# Shaping a nanobody against a GIY-YIG domain protein

The starting design is a 118-residue nanobody (VHH) that rests its three binding loops, CDR1 to CDR3, against a bacterial GIY-YIG domain-containing protein.

Target sequence: MEEYRYFIYILSNQSRTVFYTGVTNDLTKRVNEHRNNLTKGFTSKYNIKDLLYYEIFRDINLAIAREKQIKGGSRKKKLELIESMNKDMEDLYLKCKKSDL

Starting binder sequence: QVQLVESGGGLVQPGGSLRLSCVDSRSSSSIDSHNWYRQAPGKERELVAALGILGYAMYADSVKGRFTISRDNAKNTVYLQMRDLKPEDTAVYYCNLIPRSIRARDPWGQGTQVTVSS

Predicted starting complex, target first:
């Protein structure tokens, strides 16, 4: 049996001043939609396209709960989380696309 | 290959306590999370507790307030402290981890039996 994959992710604008948190079962597709303005709303309005962070889950309920926790946290908490795994705050999109996440 | 070894299971009376250990013998890869699952006979495996990035912990509703997940980084060991055990906690308990490597398999331990006799 193939294992299901769920992701929480954090996107940011070019200047890294704004963060957006989401959850998906197809990380590369969802980030691609954001980058091409296919998801109308906050991210398209504020040009939030760069993938800075993600976590992987096998359980959808765990992923949803984690997303809520991160959304409810401070900017400082989000920065700590991002920097723990992506210190230079690089856009991770190409890695995800190559890995078919 | 990552090897996970569980220990600490056994037979306890209702209201008793046990501390499960999971030794992670590999430390070269980034780890997304450490998890405890359990599976009772004839039931699906269910998540019990998860310990994620920067020590974030999550629990199934059925164990909140009774179970605590923690990690000792020096010993590469993840613990599940179980208190106020009930007959419905009887199950084989498994640890696993989710590597941050996109292509790595999720390693699982062999399991440790917890039996709470009524």
């Amino acid at each position: 049996m193939e294992e299901y994959r769920y992701f929480i992710y954090i996107l940011s604008n070019q200047s890294r001043t704004v963060f957006y948190t989401g959850v998906t079962n197809d990380l590369t597709k969802r980030v691609n939609e954001h980058r091409n303005n296919l998801t109308k709303g906050f991210t398209s309005k504020y040009n939030i396209k760069d993938l800075l962070y993600y976590e992987i889950f096998r359980d959808i309920n765990l992923a949803i709960a984690r997303e809520k926790q991160i959304k409810g946290g401070s900017r400082k908490k989000k920065l700590e989380l991002i920097e723990s795994m992506n210190k230079d705050m690089e856009d991770l999109y190409l890695k995800c696309k190559k890995s078919d996440l | 290959q990552v090897q996970l070894v569980e220990s600490g299971g056994g037979l306890v009376q209702p209201g008793g306590s046990l501390r499960l250990s999971c030794v992670d013998s590999r430390s070269s890869s980034s780890i997304d999370s450490h998890n405890w699952y359990r599976q009772a006979p004839g039931k699906e495996r269910e998540l019990v507790a998860a310990l994620g990035i920067l020590g974030y912990a999550m629990y199934a509703d059925s164990v909140k307030g009774r179970f605590t997940i923690s990690r000792d980084n020096a010993k590469n060991t993840v613990y599940l402290q179980m208190r106020d055990l009930k007959p419905e906690d009887t199950a084989v308990y498994y640890c696993n981890l989710i590597p941050r490597s996109i292509r790595a398999r999720d390693p699982w331990g062999q399991g440790t039996q917890v039996t709470v006799s009524s």

CDR1 and CDR3 meet a target strand running from Y53 to F57, and CDR3 also reaches R58 just beyond it. CDR2 lies across the helical surface that carries target L62, R66, Q69 and L81. Residues are numbered sequentially along each chain, not by an antibody scheme. All structures and effects described here are a structural model's predictions, plausible but never measured.

Each step mutates the working design, meaning the best binder so far, and is compared with it.

## First contacts with the strand and helices

Step 1. Binder D32, in CDR1, lies against target E55 and I56 and hydrogen-bonds to the I56 backbone. Does D32E make this binder stickier to the target?

Result: No, it is predicted to be less sticky, and the starting design stays. The variant has no reliable placement on the target. Its extra methylene may push the carboxylate out of position for the backbone bond.

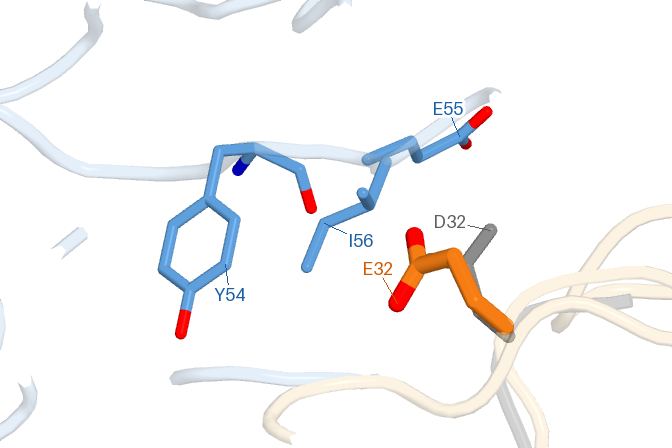
D32E beside target Y54, E55 and I56, with the old side chain gray, the new one orange and the target's residues blue. In every panel, a dashed line is a polar contact in that particular model; the text goes by what most predictions agree on, which may be fewer bonds.

Step 2. Binder L54, in CDR2, touches target L81 and S84. Binder R100, in CDR3, touches target Y54 and M85 and hydrogen-bonds to the Y54 backbone. Is binding diminished in the L54I/R100L variant?

Result: Yes, predicted binding is diminished, and no dependable complex emerges. Leucine cannot make arginine's side-chain hydrogen bonds, and isoleucine branches closer to the backbone than leucine does, so either mutation could be responsible.

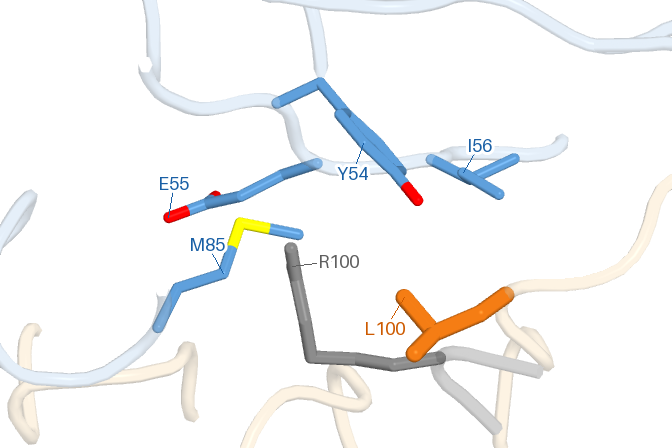
R100L with target Y54, E55, I56 and M85.

Step 3. Binder Y56, in CDR2, rests on target R66 and Q69. Is binding lost with Y56T?

Result: Yes, modelled binding declines, and the binder's position becomes uncertain. Threonine is probably too short to cover these long side chains as a ring does.

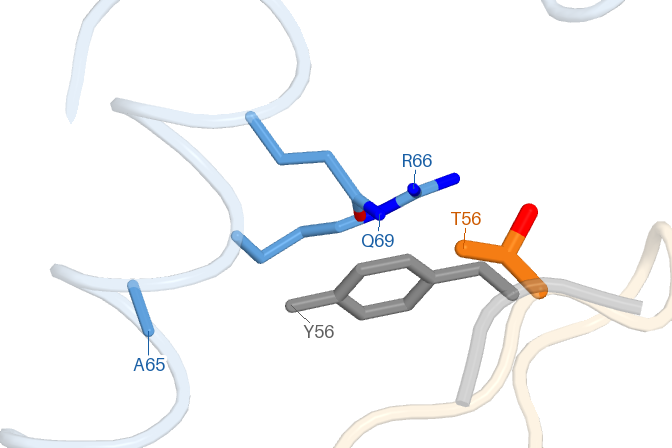
Y56T with target A65, R66 and Q69.

## The patch around target F57, L62 and R66, and its surroundings

Step 4. Binder G52, in CDR2, has no side chain and no consistent target contact. Does G52F make the binder stickier?

Result: Yes, it is predicted to be stickier, and G52F joins the working design. The ring meets target F57, L62 and R66, probably filling space that glycine leaves empty. Elsewhere, the backbone of binder A57 gains a hydrogen bond to target Q69, while binder Y56 loses touch with target R66 and binder I98 with target F57.

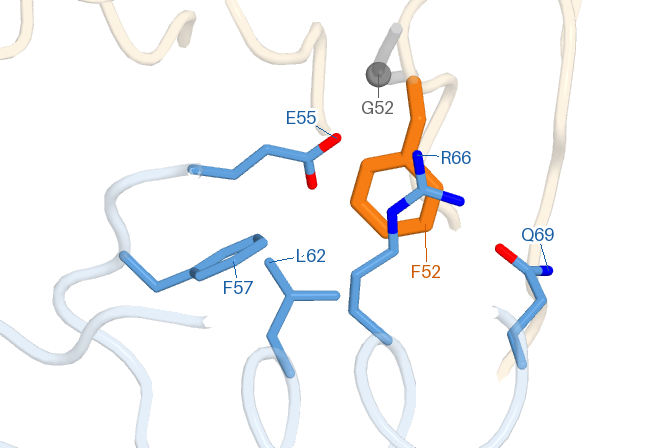
G52F among target E55, F57, L62, R66 and Q69.

Step 5. Binder F52 now occupies that patch, and its neighbour I53 touches target Y53 and L81. Is binding diminished in the F52M/I53E variant?

Result: Yes, it is computed to be diminished, with no trustworthy docked arrangement. Losing the ring may matter, as may placing a negative charge near target L81 and E55. This pair cannot separate the two.

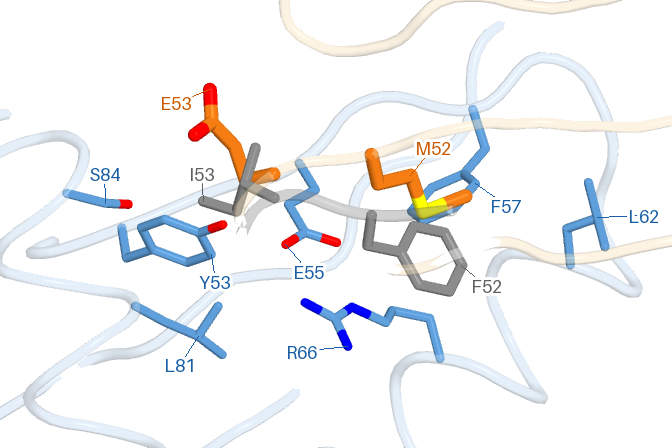
F52M/I53E with target Y53, E55, F57, L62, R66 and L81.

Step 6. Binder M58, in CDR2, touches target A65, while binder D106, in CDR3, forms a salt bridge with target R58. Is binding lost with M58Q/D106W?

Result: Yes, predicted binding declines, and the variant cannot be placed with confidence. Tryptophan removes the charge that pairs with target R58, a plausible cost, although the more polar glutamine may contribute.

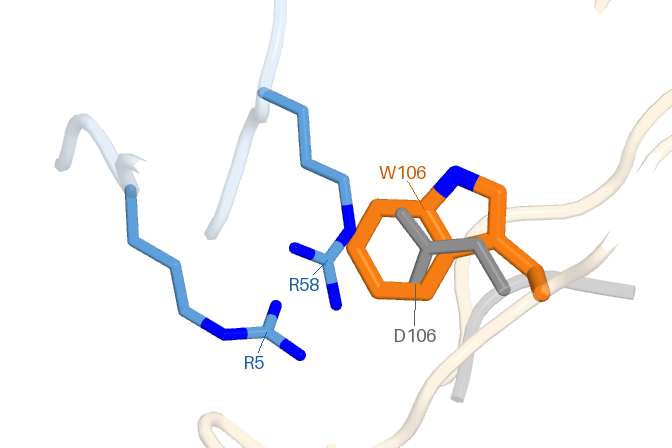
D106W near target R5 and R58, with the variant laid onto the earlier design's pose.

Step 7. Binder F52 spans target F57, L62 and R66. Does F52I make the binder stickier?

Result: No, it is predicted to be about equally sticky, so F52 stays. Isoleucine keeps only the contact with target R66. Other contacts shift and may compensate: binder D32 gains packing against target I56, and binder I53 trades target L81 for E55 and M85.

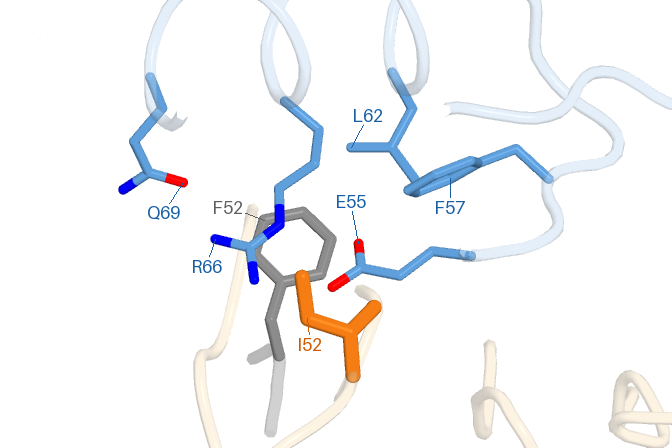
F52I among target E55, F57, L62, R66 and Q69.

## The CDR3 rim and the CDR2 face

Step 8. Binder M58 sits against target A65, and binder I102, in CDR3, against target I56 and L101. Is binding diminished in the M58S/I102R variant?

Result: No, modelled binding is undiminished, but without a gain the pair is not kept. Serine only grazes target A65, and arginine finds no regular partner. This suggests that neither original side chain is essential.

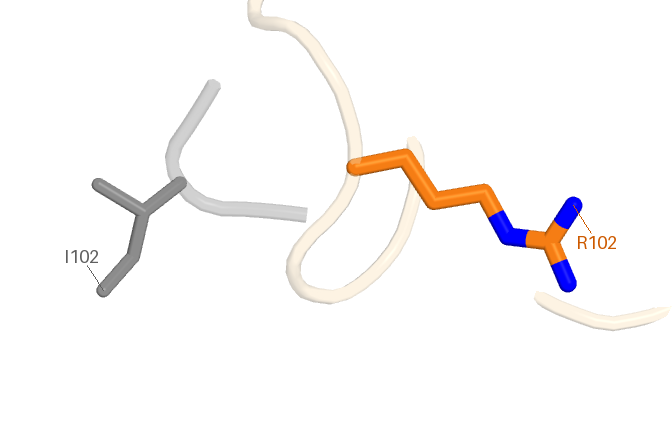
I102R with the old binder laid onto the new pose and no target residue close enough to draw.

Step 9. Binder R105, in CDR3, just brushes target R58. Is binding lost with R105Y?

Result: No, it is predicted to be preserved, and R105 stays. Tyrosine leans on target M1, but a contact with a possibly mobile chain end may be worth little.

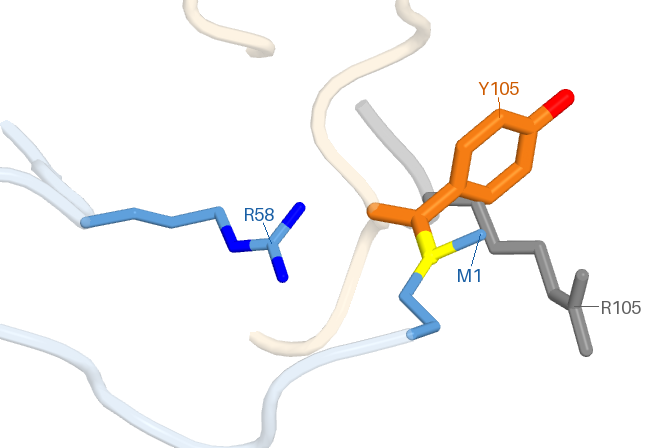
R105Y with target M1 and R58.

Step 10. The ring of binder F52 still lies against target F57, L62 and R66. Does adding a hydroxyl through F52Y make the binder stickier?

Result: No, it is predicted to be less sticky, with no settled position on the target. A buried hydroxyl needs a hydrogen-bond partner, which it may fail to reach in this version of the binder.

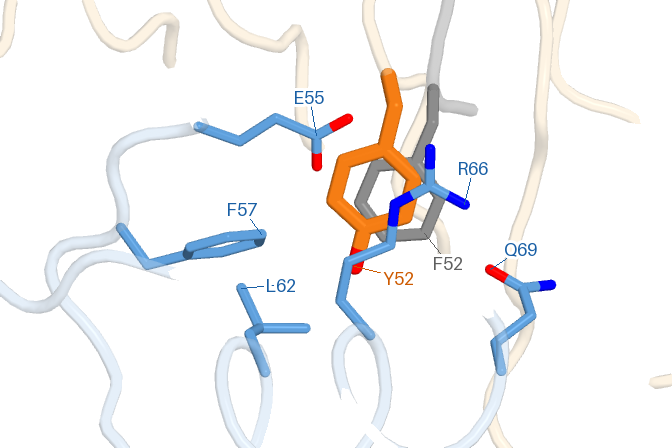
F52Y among target E55, F57, L62, R66 and Q69.

Step 11. In the working design's CDR2, L54 touches target E80 and L81, and Y56 touches target Q69 and K77. Is binding diminished in the L54S/Y56V variant?

Result: Yes, computed binding is diminished, and the complex is too uncertain to read. Both side chains shrink, which probably leaves less surface against the target's helices.

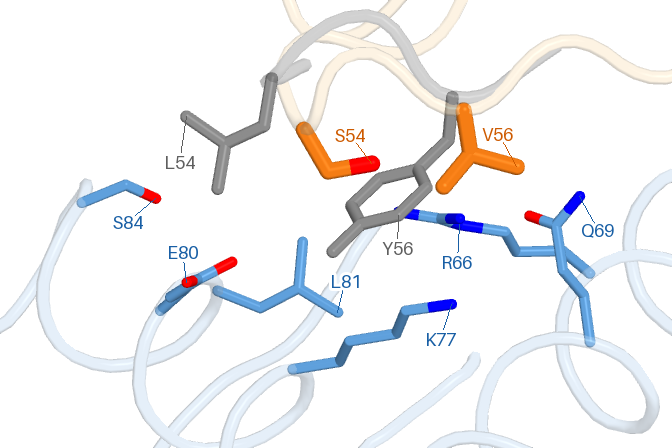
L54S/Y56V laid onto the earlier design's pose, near target Q69, K77, E80 and L81.

Step 12. Binder L54 contacts target E80 and L81, while binder I102 contacts target I56 and L101. Is binding lost with L54M/I102L?

Result: No, predicted binding is preserved, and the working design is unchanged. Methionine skims target E80, L81 and S84. Leucine keeps both of isoleucine's partners and adds target R5, while binder A57 loses its bond to target Q69. These gains and losses may cancel.

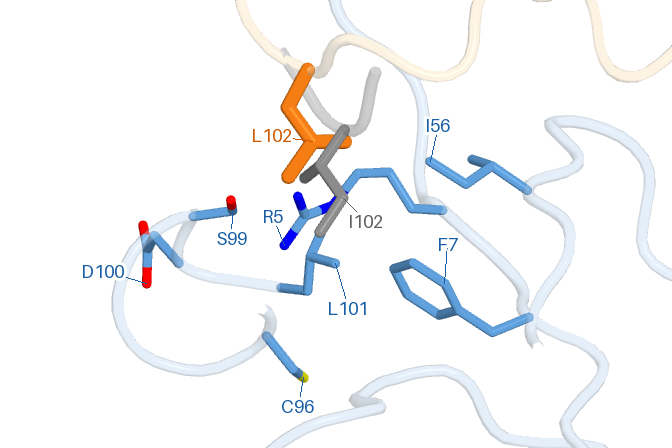
I102L with nearby target residues, including R5, F7, I56 and L101.

Step 13. Binder I102 touches target I56 and L101, whereas its CDR3 neighbour R103 has no lasting contact. Does I102M/R103F make the binder stickier?

Result: No, it is expected to be about equally sticky, and the pair is set aside. Methionine retains target I56, and phenylalanine scarcely reaches target S99. This part of the loop seems tolerant, perhaps because it buries little surface.

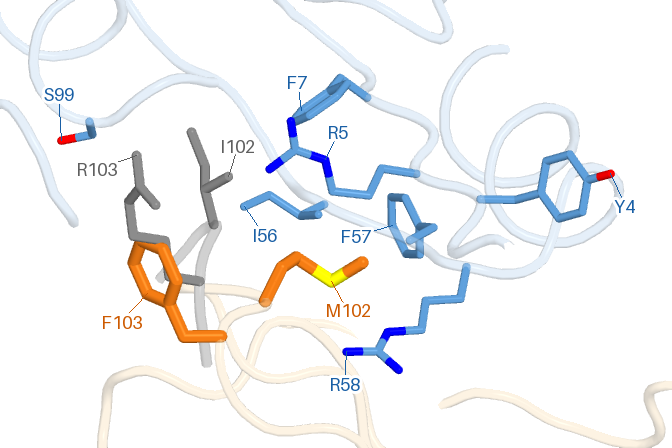
I102M/R103F with target residues including R5, I56, R58 and S99.

Step 14. Binder L54 rests on target E80 and L81, and binder R100 on target M85. Is binding diminished in the L54S/R100L variant?

Result: Yes, predicted binding is greatly diminished, and no credible placement remains. The pair may weaken the hold of two loops on the same target helix. Each mutation also appears in an earlier unfavorable pair, but neither is tested alone.

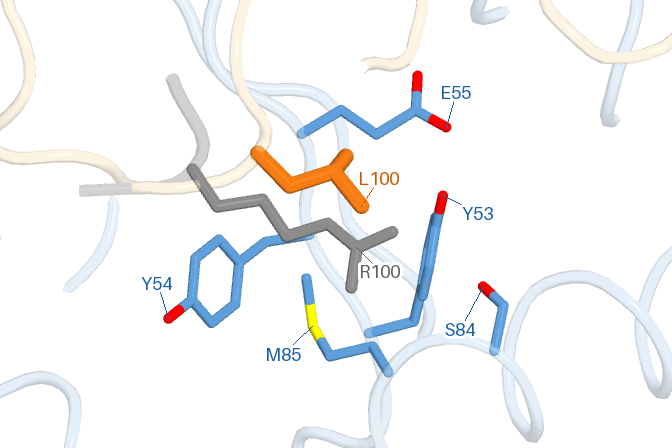
R100L with target Y53, Y54, E55, S84 and M85.

## The strand, the R58 loop and the neighbouring helices

Step 15. Binder I53, in CDR2, lies against target Y53 and L81. Is binding lost with I53T?

Result: No, it is preserved in the model, and I53 stays. Threonine hydrogen-bonds to target E55, apparently an even trade for isoleucine's nonpolar contacts.

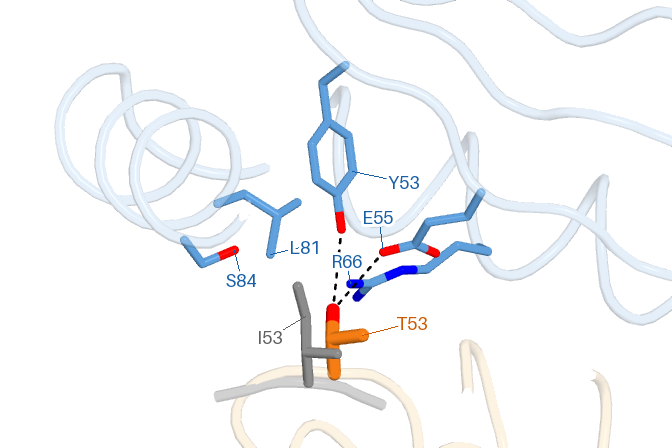
I53T with target Y53, E55, R66, L81 and S84.

Step 16. Binder D32 touches target E55 and hydrogen-bonds to the backbone of target I56. Binder S101, in CDR3, only brushes that isoleucine. Does D32V/S101Y make the binder stickier?

Result: Yes, it is predicted to be stickier, and both mutations enter the working design. Valine gives up the hydrogen bond but sits against target E55 and F57, and binder I98 regains its contact with F57. Tyrosine has no consistent partner, and a few contacts lapse, including the bond from binder A57 to target Q69. Replacing an acid beside target E55 with a nonpolar group could explain the gain, though an indirect effect of the tyrosine is also possible.

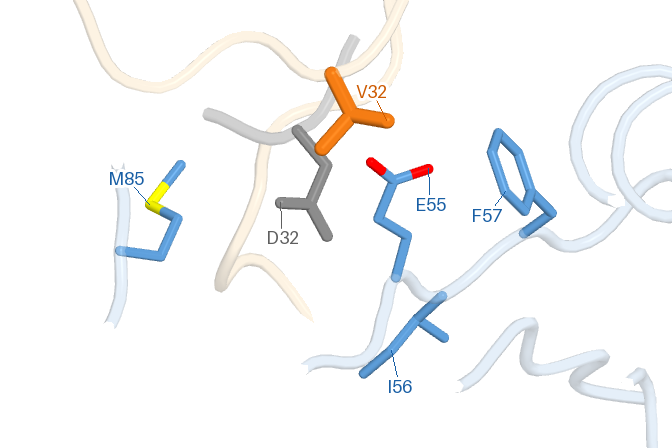
D32V with target E55, I56, F57 and M85.

Step 17. Binder F52 contacts target F57, L62 and R66, and binder A104, in CDR3, grazes target R58. Is binding diminished in the F52Y/A104R variant?

Result: No, predicted binding is enhanced, and both mutations are carried forward. Tyrosine keeps the ring's contacts, adds target Q69 and hydrogen-bonds to the backbone of target L62. Arginine, like alanine, hardly touches target R58. Binder L47 gains target N61, binder A57 recovers its bond to target Q69, and binder D106 forms its salt bridge with target R58 again.

F52Y alone is unfavorable in step 10, so its effect appears to depend on context. Binder V32, Y101 or R104 may help seat the hydroxyl, but the contacts do not show which.

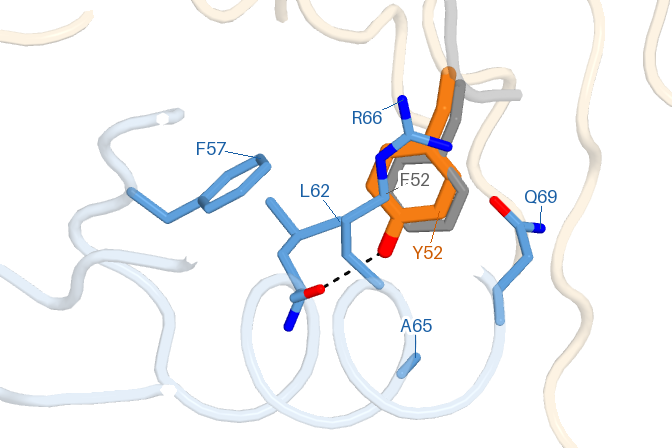
F52Y among target F57, L62, A65, R66 and Q69.

Step 18. In CDR3, binder I98 touches target F57, and the backbone of binder R103 now hydrogen-bonds to target R58. Is binding lost with I98H/R103N?

Result: Yes, computed binding declines. Both contacts survive, and histidine adds a hydrogen bond to the backbone of target R58, but binder D106 loses its salt bridge. That loss, or the cost of burying a polar ring, may outweigh the new bond.

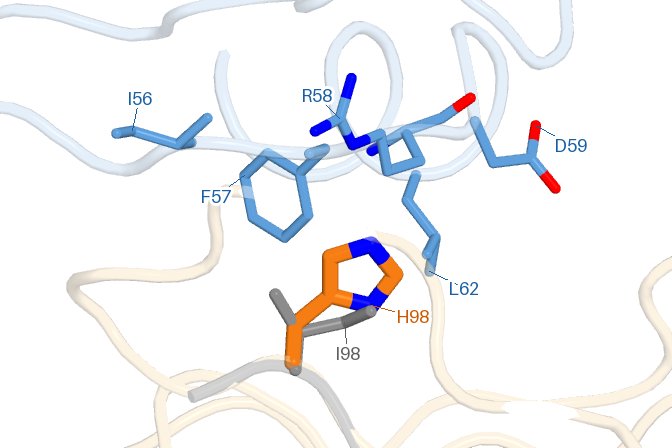
I98H with target I56, F57, R58, D59 and L62.

Step 19. Binder L54 lies against target E80 and L81, and binder R103 has its backbone bond to target R58. Does L54D/R103N make the binder stickier?

Result: No, it is predicted to be far less sticky, and the working design stands. Aspartate still touches target L81 and forms a salt bridge with target R66, while asparagine keeps the backbone bond and adds a hydrogen bond to target R5. However, binder Y56, A57 and D106 lose their links to target K77, Q69 and R58, respectively. An acid may suit the surface around target E80 and L81 poorly. R103N may also contribute, since the D106 salt bridge disappears in both variants that carry it.

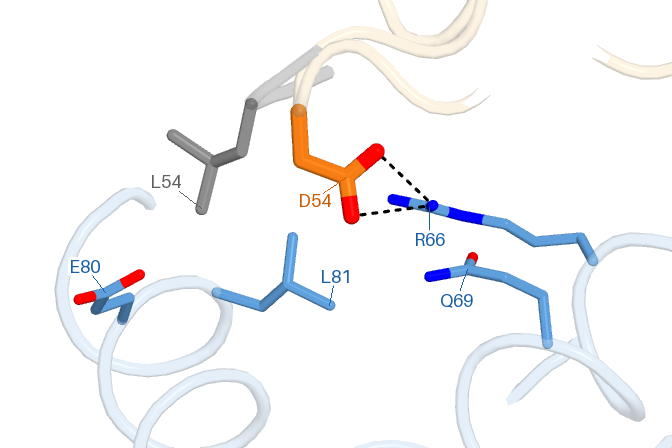
L54D with target R66, Q69, E80 and L81.

## The whole interface

The best design overall comes from step 17 and carries D32V/G52Y/S101Y/A104R. It is predicted to bind far better than the start, with moderate confidence in the modelled interface.

Final binder sequence: QVQLVESGGGLVQPGGSLRLSCVDSRSSSSIVSHNWYRQAPGKERELVAALYILGYAMYADSVKGRFTISRDNAKNTVYLQMRDLKPEDTAVYYCNLIPRYIRRRDPWGQGTQVTVSS

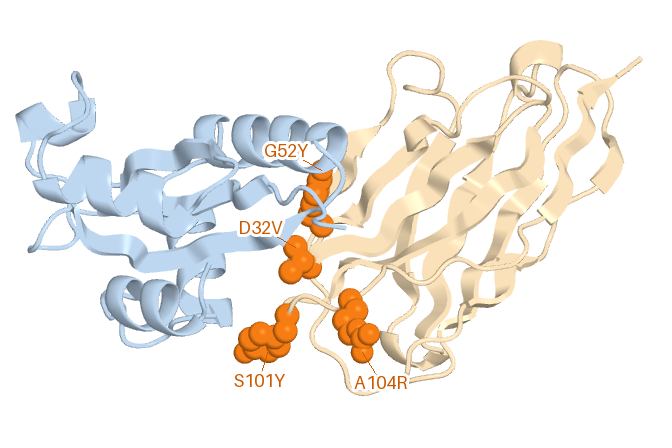
The final complex, with the target pale blue, the binder pale orange and the side chains that differ from the start as orange spheres.

The predictions favor a ring at binder position 52, filling the patch formed by target F57, L62 and R66. Phenylalanine gives the only gain traced to a single mutation, although isoleucine does about as well. Tyrosine is favored only alongside the later mutations. Nonpolar side chains at binder 32 and 98 complete the cover of target F57.

On the helices, the favored design keeps a sizeable nonpolar residue at binder 54, an aromatic one at 56, and arginine at 100 against target M85. Polar links add support: binder D106 and the R103 backbone hold target R58, the binder A57 backbone holds target Q69, and binder framework residue Y37 holds target D59. Binder positions 53, 58, 102 and 105 accept some variety.

The predictions argue against glutamate at binder 32 and a small side chain at 56. Less firmly, because the evidence comes from paired mutations, they disfavor acids at 53 or 54, serine at 54, histidine at 98, leucine at 100, asparagine at 103 and removal of the acid at 106. They also suggest that a new hydrogen bond or salt bridge is worth little when it comes at the expense of the surrounding contacts.